The starting design is an antibody Fv that lies across a helical face and the neighbouring loops of its target, the quinol monooxygenase YgiN from Microbulbifer. All structures here are computed, and outcomes reflect predicted interface quality, not measured affinity.

Target sequence: MDGYTVSVVFEANNDQVEEMEEVVKDVYLPSIRESGMREYRWYRSRQNPNTFLLFMTWDSQAAFQAHVNTPHIQKAEADFVSKGILVKPAPESYWQYIKP

Starting design: VH: EVQLVESGGDLVKPGGSLKLSCAASGFTRPALAMSWVRQTPDKRLEWVATILNYDGKTYYPDSVKGRFTISRDNAKNTLYLQMSSLKSEDSAMYYCARLIFSFSGWTYYWGQGTLVTVSA VL: DIVMTQSPSSLTVTAGEKVTMSCTSSQSNKKAERGNKLLTWYQQKPGQPPKVLIYWISYRHSGVPDRFTGSGSGTDFTLTISSVQAEDLAVYYCQNFRGSPQTFGGGTKLELK

Predicted complex (target, then binder):
Amino acid sequence: MDGYTVSVVFEANNDQVEEMEEVVKDVYLPSIRESGMREYRWYRSRQNPNTFLLFMTWDSQAAFQAHVNTPHIQKAEADFVSKGILVKPAPESYWQYIKP
Amino acid sequence: EVQLVESGGDLVKPGGSLKLSCAASGFTRPALAMSWVRQTPDKRLEWVATILNYDGKTYYPDSVKGRFTISRDNAKNTLYLQMSSLKSEDSAMYYCARLIFSFSGWTYYWGQGTLVTVSA
Amino acid sequence: DIVMTQSPSSLTVTAGEKVTMSCTSSQSNKKAERGNKLLTWYQQKPGQPPKVLIYWISYRHSGVPDRFTGSGSGTDFTLTISSVQAEDLAVYYCQNFRGSPQTFGGGTKLELK
């Protein structure tokens, strides 16, 4: 299955989990309405309650680039900085679909 | 190749006005924020103004609030600093700084600076 | 307002020596400590603009040699150069990124003997 798949693991400061949840709520609906969105799912780690996974697939790399340029993602990034939500940087991981 | 180029620095008398520009090119990710930071002759760095990309809100330290205005023209990829009521302590090298945030990290890109001298 | 204090103001060392410089934030409450995690170190070589060296206290920016190490927590932060090279001659600044006002330390000038 083609597409452009990206994941991010966010580790929130233990006393910033509610702020992280607010960011998740704020970005979810605008993101699933974007052109070229195939999947946009947030998960909470079962092992570490401060850890969140974002897993997303876009029609193309260009659709992903348009996503990162939206006002709702820019606001989320500003909130991460101004509120100091993350423990550490959250690098993007890129995935290729494997059809078994 | 990413580039930030400041311009508009000049010699100006106290009480005068000056408008600085910063042209951005080569960036593939939007700025989270754009800032002006100045370096005084004693090499001290001082934050001067910030504009947030997503909502356009602006922030200033008390030392320049009411005298300086940061603005942008997104169509031209250009940041501005309008300075008025200039004082001798405003003499500095003015740097444009662009904050690019990605989830992998962030970086602050600095231009080469433009020199402002306020002198009688 | 947060004050970032750097020490020493200057260092003169021999190439190959280990160098340590410090940066201290005036605020220690929980909100300030979260903001202090965005602590950034800059290197400014003579005649050049500052460039990011270390962000998030301890993460090296792309292309920064491993001899540069950032560390610290709470209000106290350290930049270490394990074996100083000639190209490391610069002024080093720390900055707290959080909020307004953004503040820089006064700098530490590194010179080689």
């Amino acid at each position: 299955m083609d597409g452009y798949t990206v994941s991010v693991v966010f580790e929130a400061n233990n006393d910033q989990v509610e702020e992280m949840e607010e960011v998740v709520k704020d970005v979810y609906l605008p993101s699933i309405r974007e052109s070229g969105m195939r999947e946009y799912r947030w998960y909470r780690s079962r092992q570490n309650p401060n850890t969140f996974l974002l897993f997303m697939t876009w029609d193309s790399q260009a659709a992903f680039q348009a996503h990162v340029n939206t006002p709702h993602i820019q606001k989320a990034e500003a909130d991460f900085v101004s509120k100091g939500i993350l423990v550490k940087p959250a690098p993007e991981s890129y995935w290729q679909y494997i059809k078994p | 190749e990413v580039q930030l180029v400041e311009s508009g620095g000049d010699l100006v008398k106290p009480g005068g006005s000056l408008k600085l520009s910063c042209a951005a090119s080569g960036f593939t990710r939007p700025a989270l924020a754009m800032s002006w930071v100045r370096q005084t002759p004693d090499k001290r760095l001082e934050w001067v103004a910030t504009i947030l990309n997503y909502d356009g809100k602006t922030y200033y330290p008390d030392s320049v609030k009411g005298r300086f205005t940061i603005s942008r023209d997104n169509a031209k990829n250009t940041l501005y600093l309008q300075m008025s009521s200039l004082k001798s302590e405003d003499s500095a090298m003015y740097y444009c700084a662009r904050l690019i945030f990605s989830f992998s990290g962030w970086t602050y890109y600095w231009g080469q600076g433009t020199l402002v001298t306020v002198s009688a | 307002d947060i004050v970032m204090t750097q020490s020493p103001s200057s260092l003169t060392v021999t190439a190959g020596e280990k160098v340590t410089m410090s940066c201290t934030s005036s605020q220690s409450n929980k909100k300030a400590e979260r903001g202090n995690k965005l602590l950034t170190w800059y290197q400014q070589k003579p005649g050049q603009p500052p460039k990011v060296l270390i962000y998030w206290i301890s993460y090296r920016h792309s292309g920064v040699p491993d001899r540069f190490t950032g560390s610290g927590s709470g209000t106290d932060f350290t930049l270490t150069i394990s074996s100083v090279q000639a190209e490391d001659l610069a002024v080093y600044y720390c900055q707290n990124f959080r909020g307004s006002p953004q503040t820089f330390g006064g700098g530490t000038k590194l010179e080689l003997k």

HC and LC mark the antibody's heavy and light chains, each numbered sequentially; residues without a chain label are the target's. The HC loops cover the helical stretch from Asn69 to Val81, while HC Phe103 reaches strand residues Val8 and Phe10. The LC meets the loops at Asn13 to Gln16 and Leu86 to Pro89. Each mutant is compared with the parent, the best design so far.

Q: What happens when HC Y54D in CDR-H2 is paired with LC R34K in CDR-L1?

A: The pair is expected to reduce affinity sharply, and the parent stays. HC Tyr54 originally rests against Gln74, Lys75 and Ala78, while LC Arg34 forms a salt bridge with Asp15 and touches Gln16. The mutant cannot be placed reliably on the target, so its contacts are unknown and neither change can be singled out.

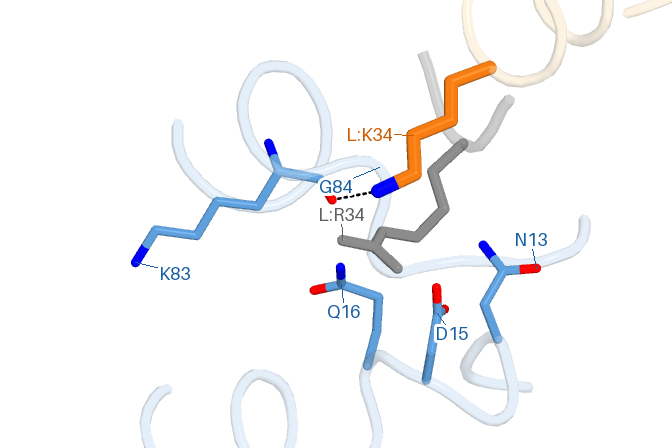
LC R34K near Asn13, Asp15 and Gln16, with the old side chain gray, the new one orange and target residues blue. Only one of the repeated predictions is pictured each time, with dashes for its possible hydrogen bonds; the description keeps to bonds found in a majority of the models.

Q: How does LC G35L in CDR-L1 fare?

A: It is predicted to bind more tightly and becomes the parent. Glycine makes no lasting contact, whereas leucine leans on Lys83. LC Arg34 also gains a hydrogen bond to the Lys83 backbone, and HC Asn53 packs against Gln74. The benefit may come from added nonpolar contact or from a better-positioned loop.

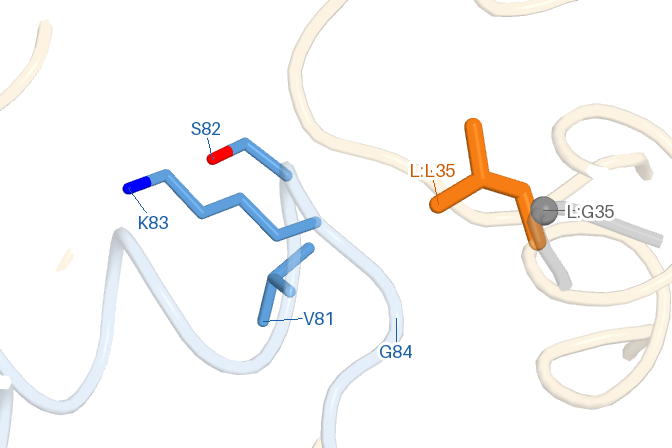
LC G35L beside Ser82, Lys83 and Gly84.

Q: What does HC Y54W do?

A: Predicted affinity is about the same, so the change is not kept. Tryptophan retains tyrosine's contacts with Gln74 and Lys75 but loses Ala78. The larger ring system seems tolerated along this helix without finding anything extra.

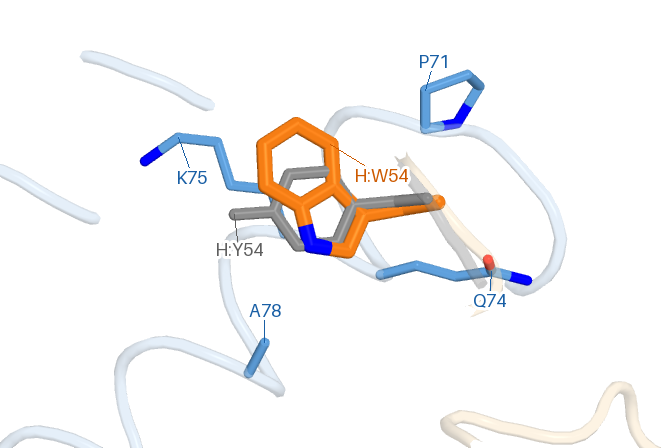
HC Y54W with Gln74, Lys75 and Ala78.

Q: And HC Y54F?

A: This is predicted to be neutral, and tyrosine stays. Phenylalanine keeps Gln74, Lys75 and Ala78, adds Pro71, and hydrogen-bonds to Gln74 through its backbone. The additions bring no evident benefit, but the result suggests that the tyrosine hydroxyl is dispensable.

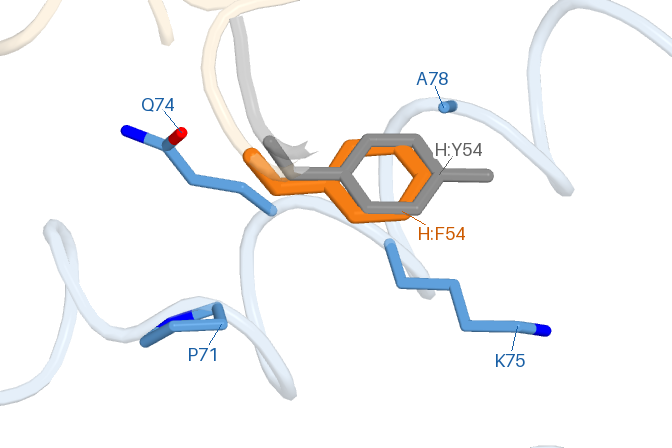
HC Y54F with Pro71, Gln74, Lys75 and Ala78.

Q: What comes of LC Y59D in CDR-L2?

A: The mutant is predicted to bind more weakly and is dropped. Tyrosine lies against Pro89, which aspartate only grazes. Aromatic faces pair well with proline rings, and a short, charged side chain probably cannot replace that surface.

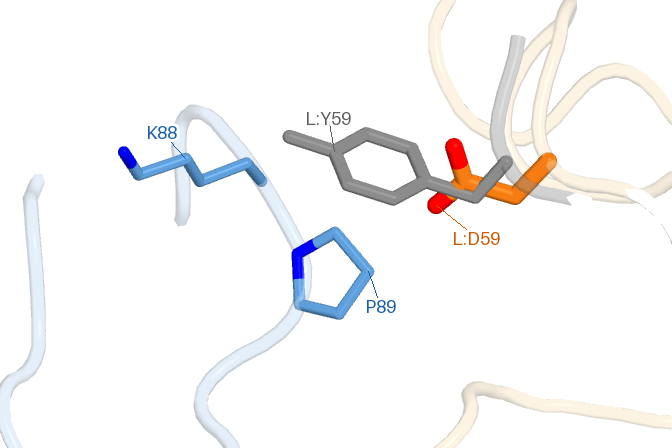
LC Y59D beside Lys88 and Pro89.

Q: What is the effect of LC R34V?

A: It is a predicted loss, so arginine stays. In the parent, LC Arg34 touches Asn13, Gln16 and Gly84, pairs with Asp15 and hydrogen-bonds to the Lys83 backbone. Valine keeps only Gly84, and a new contact between HC Leu32 and Val81 does not compensate. Arginine's reach and charge appear to be what link these parts of the target.

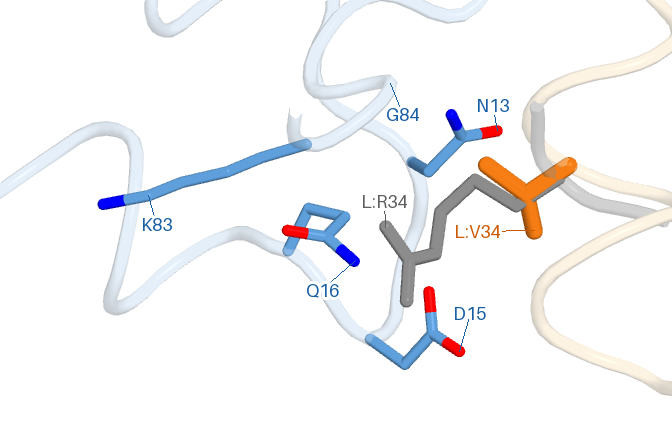
LC R34V among Asn13, Asp15, Gln16, Lys83 and Gly84.

Q: What about LC R34W?

A: The predicted loss is large, and the change is rejected. Tryptophan sits against Lys83 and Gly84, giving up arginine's salt bridge and hydrogen bond. Elsewhere, HC Pro30 gains contact with Gln74, but HC Asn53 stops packing there and HC Trp106 leaves Phe80. Bulk seems no substitute for polar bonds, and may disturb the wider fit.

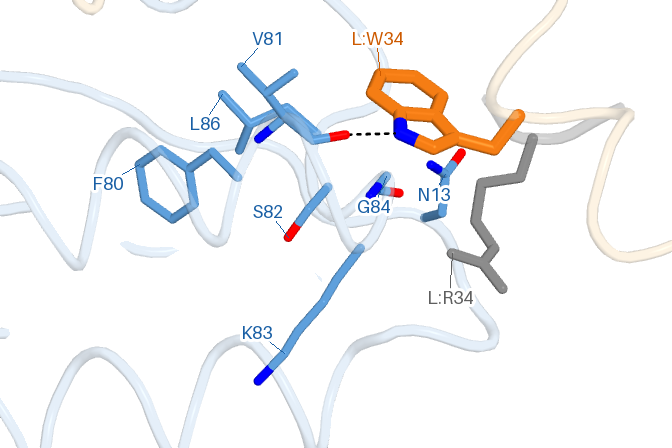
LC R34W with Asn13, Lys83 and Gly84.

Q: How does HC P30N in CDR-H1 compare?

A: It is expected to enhance affinity and joins LC G35L in the parent. Proline simply rests on Asn69; asparagine keeps that contact and adds a hydrogen bond from its backbone. The neighbouring HC Ala31 backbone also bonds to Gln74. Proline lacks an amide hydrogen and restricts the chain, so replacing it plausibly frees the loop to make these bonds.

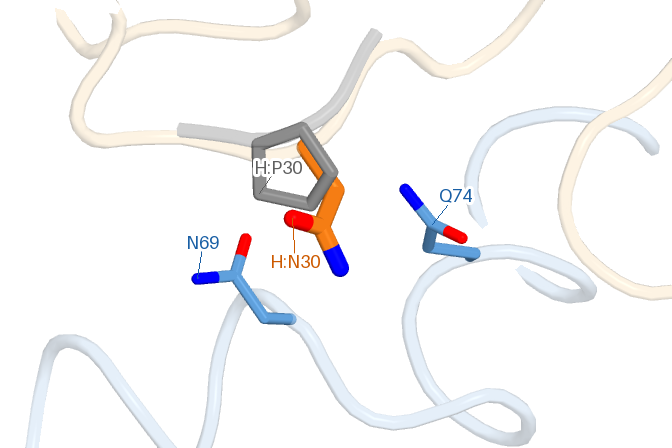
HC P30N next to Asn69 and Gln74.

Q: What follows from LC L38I in CDR-L1 together with LC G99L in CDR-L3?

A: The result is a predicted gain, and both changes are carried forward. They trade roles at Val81: LC Ile38 only brushes it where leucine packed, while LC Leu99 packs where glycine hardly reached. LC Lys30 gains a salt bridge with Asp15, and LC Arg34 packs against that aspartate, although HC Tyr54 loses Ala78 and LC Leu35 loses Lys83. Leucine suits a nonpolar partner like Val81, but the credit cannot be divided between the changes.

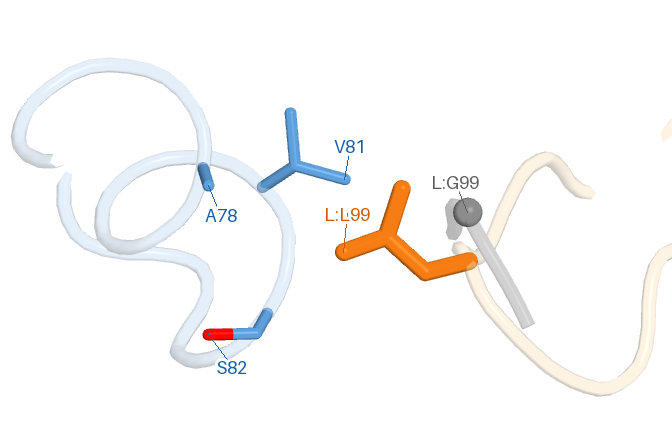
LC G99L near Ala78, Val81 and Ser82.

Q: What does HC Y54R do?

A: It is expected to reduce affinity and is set aside. Arginine retains Gln74 and Lys75 but loses tyrosine's contact with Pro71. LC Arg34 also stops packing on Asp15, while LC Leu35 regains Lys83. Since tryptophan and phenylalanine are tolerated, this site probably prefers an aromatic ring, and a positive charge beside Lys75 may be unwelcome.

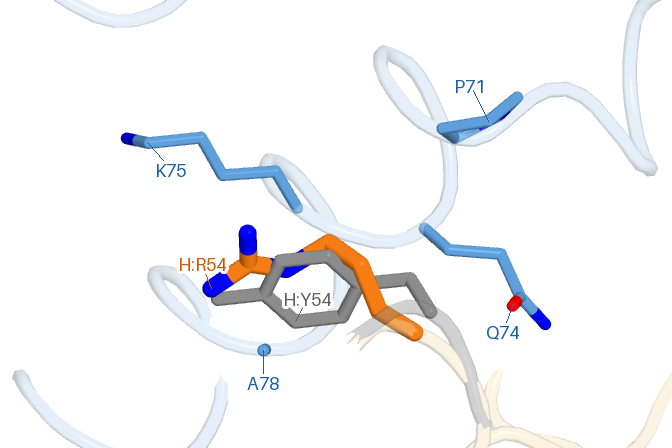
HC Y54R with Pro71, Gln74 and Lys75.

Q: How do HC R29K in CDR-H1 and LC I38F perform together?

A: Predicted binding holds level, and neither is adopted. HC Arg29 touches Val68 and forms a salt bridge with Glu92; lysine pairs with Glu77 instead. LC Phe38 packs against Val81 and Gly84, where isoleucine makes only glancing contact, but HC Trp106 loses Val81. These exchanges may roughly cancel.

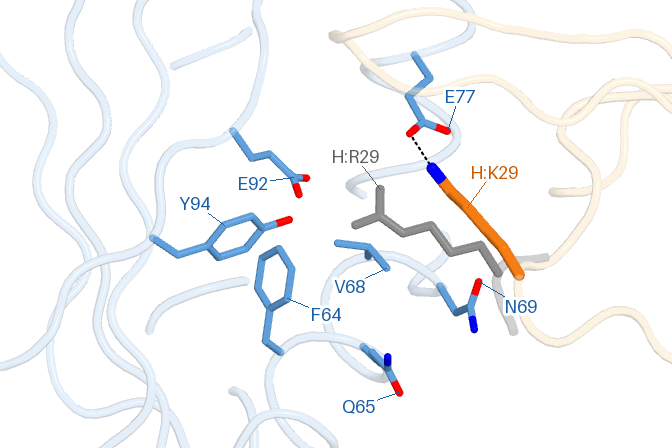
HC R29K with Val68, Glu77 and Glu92.

Q: What if LC I38F is paired with HC N30K?

A: No real shift in affinity is predicted, and the parent stands. HC Lys30 keeps asparagine's packing and backbone hydrogen bond with Asn69. LC Phe38 again reaches Val81 and Gly84, while LC Lys30 and LC Arg34 stop packing against Asp15, possibly offsetting that contact.

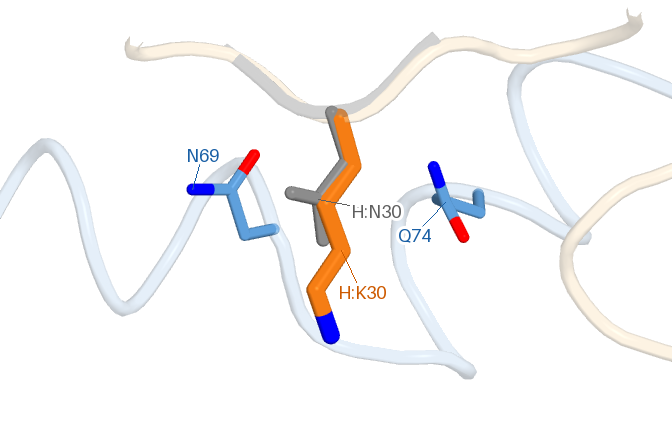
HC N30K, from the mutant with LC I38F, beside Asn69 and Gln74.

Q: What does HC N30K do alone?

A: It is predicted to bind about as well as the parent and is not kept. Both contacts with Asn69 persist, although HC Thr28 loses its bond to Asn69 and LC Lys30 its salt bridge with Asp15. That lysine serves as well as asparagine suggests the backbone matters more than the side chain here.

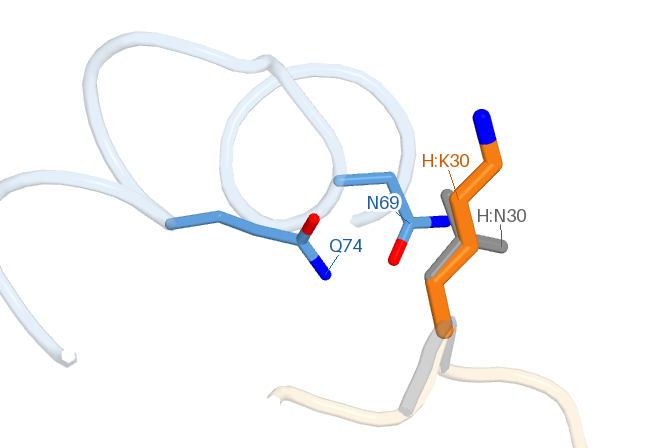
HC N30K by itself, beside Asn69 and Gln74.

Q: And LC I38F alone?

A: Expected affinity is essentially unchanged, so isoleucine remains. The ring reaches Gly84 and covers Val81 better. LC Arg34 gains a hydrogen bond to Gln16 and LC Lys37 one to the Leu86 backbone, but LC Lys30 leaves Asp15. There seems to be room for a larger residue, without a net reward.

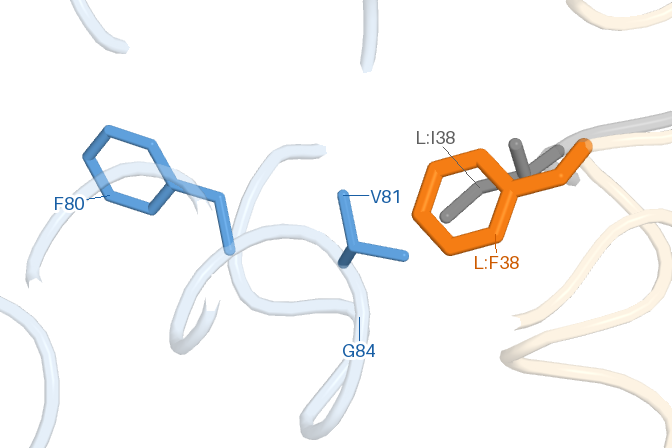
LC I38F near Phe80, Val81 and Gly84.

Q: How does LC W56Y in CDR-L2 turn out?

A: The prediction is a tie, and tryptophan is retained. Tryptophan lies along Leu86, Val87, Lys88 and Pro89; tyrosine packs against the last three and hydrogen-bonds to the Leu86 backbone. Elsewhere, the HC Ser104 bond to Ala90 and the LC Lys30 salt bridge disappear, while LC Tyr59 picks up Lys88. Either ring appears able to cover this loop.

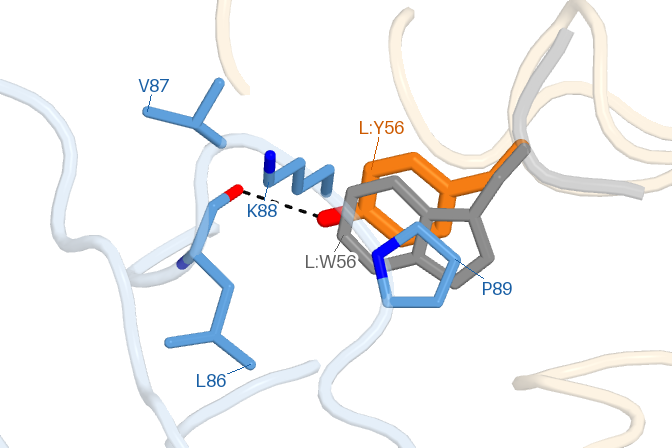
LC W56Y along Leu86, Val87, Lys88 and Pro89.

Q: What happens with HC N30K plus HC Y108T in CDR-H3?

A: Affinity is expected to stay much the same, and the parent is retained. HC Lys30 keeps the Asn69 contacts and also touches Gln74, while the HC Ala31 bond and HC Asn53 packing at Gln74 are lost. Neither tyrosine nor threonine at HC position 108 engages the target consistently, which may explain why that swap is tolerated.

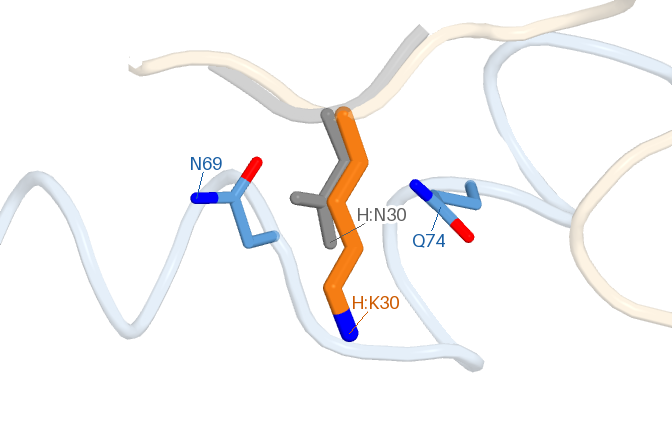
HC N30K, from the mutant with HC Y108T, beside Asn69 and Gln74.

Q: Which design is best overall?

A: It is the one carrying HC P30N with LC G35L, L38I and G99L. It is predicted to bind far more tightly than the start, with a confidently modelled interface.

Final design: VH: EVQLVESGGDLVKPGGSLKLSCAASGFTRNALAMSWVRQTPDKRLEWVATILNYDGKTYYPDSVKGRFTISRDNAKNTLYLQMSSLKSEDSAMYYCARLIFSFSGWTYYWGQGTLVTVSA VL: DIVMTQSPSSLTVTAGEKVTMSCTSSQSNKKAERLNKILTWYQQKPGQPPKVLIYWISYRHSGVPDRFTGSGSGTDFTLTISSVQAEDLAVYYCQNFRLSPQTFGGGTKLELK

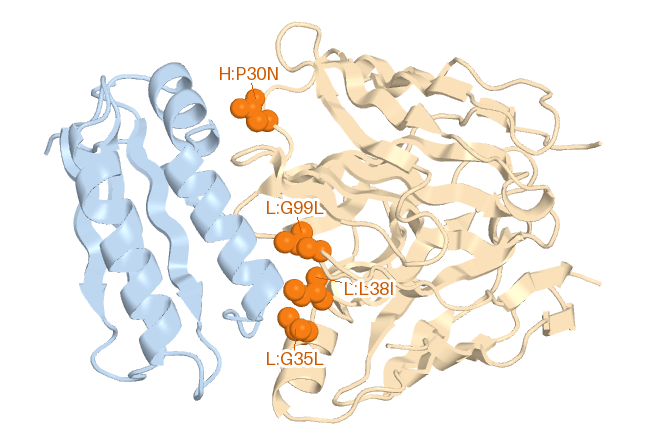
The final complex, with the target pale blue, the binder pale orange and side chains that differ from the start as orange spheres.

Q: What does this target want from a binder?

A: The predictions favor a long, positive side chain at LC position 34, where arginine links Asp15 to the backbone of Lys83 and Gly84. They favor aromatic rings at HC position 54, against the Pro71 to Lys75 stretch, and at LC positions 56 and 59, over the loop leading to Pro89. HC position 30 does best with a backbone free to bond to Asn69, with asparagine or lysine serving alike. Leucine is preferred to glycine at LC position 35, and LC Leu99 on Val81 is favored in combination with LC Ile38.

HC Phe103 against Val8 and Phe10, and the backbone bonds from HC Phe103 and HC Ser104 to Ala90, feature in both the starting and final models, though neither residue is varied. The predictions argue against valine or tryptophan at LC position 34, charged replacements for the rings at HC position 54 and LC position 59, and proline at HC position 30.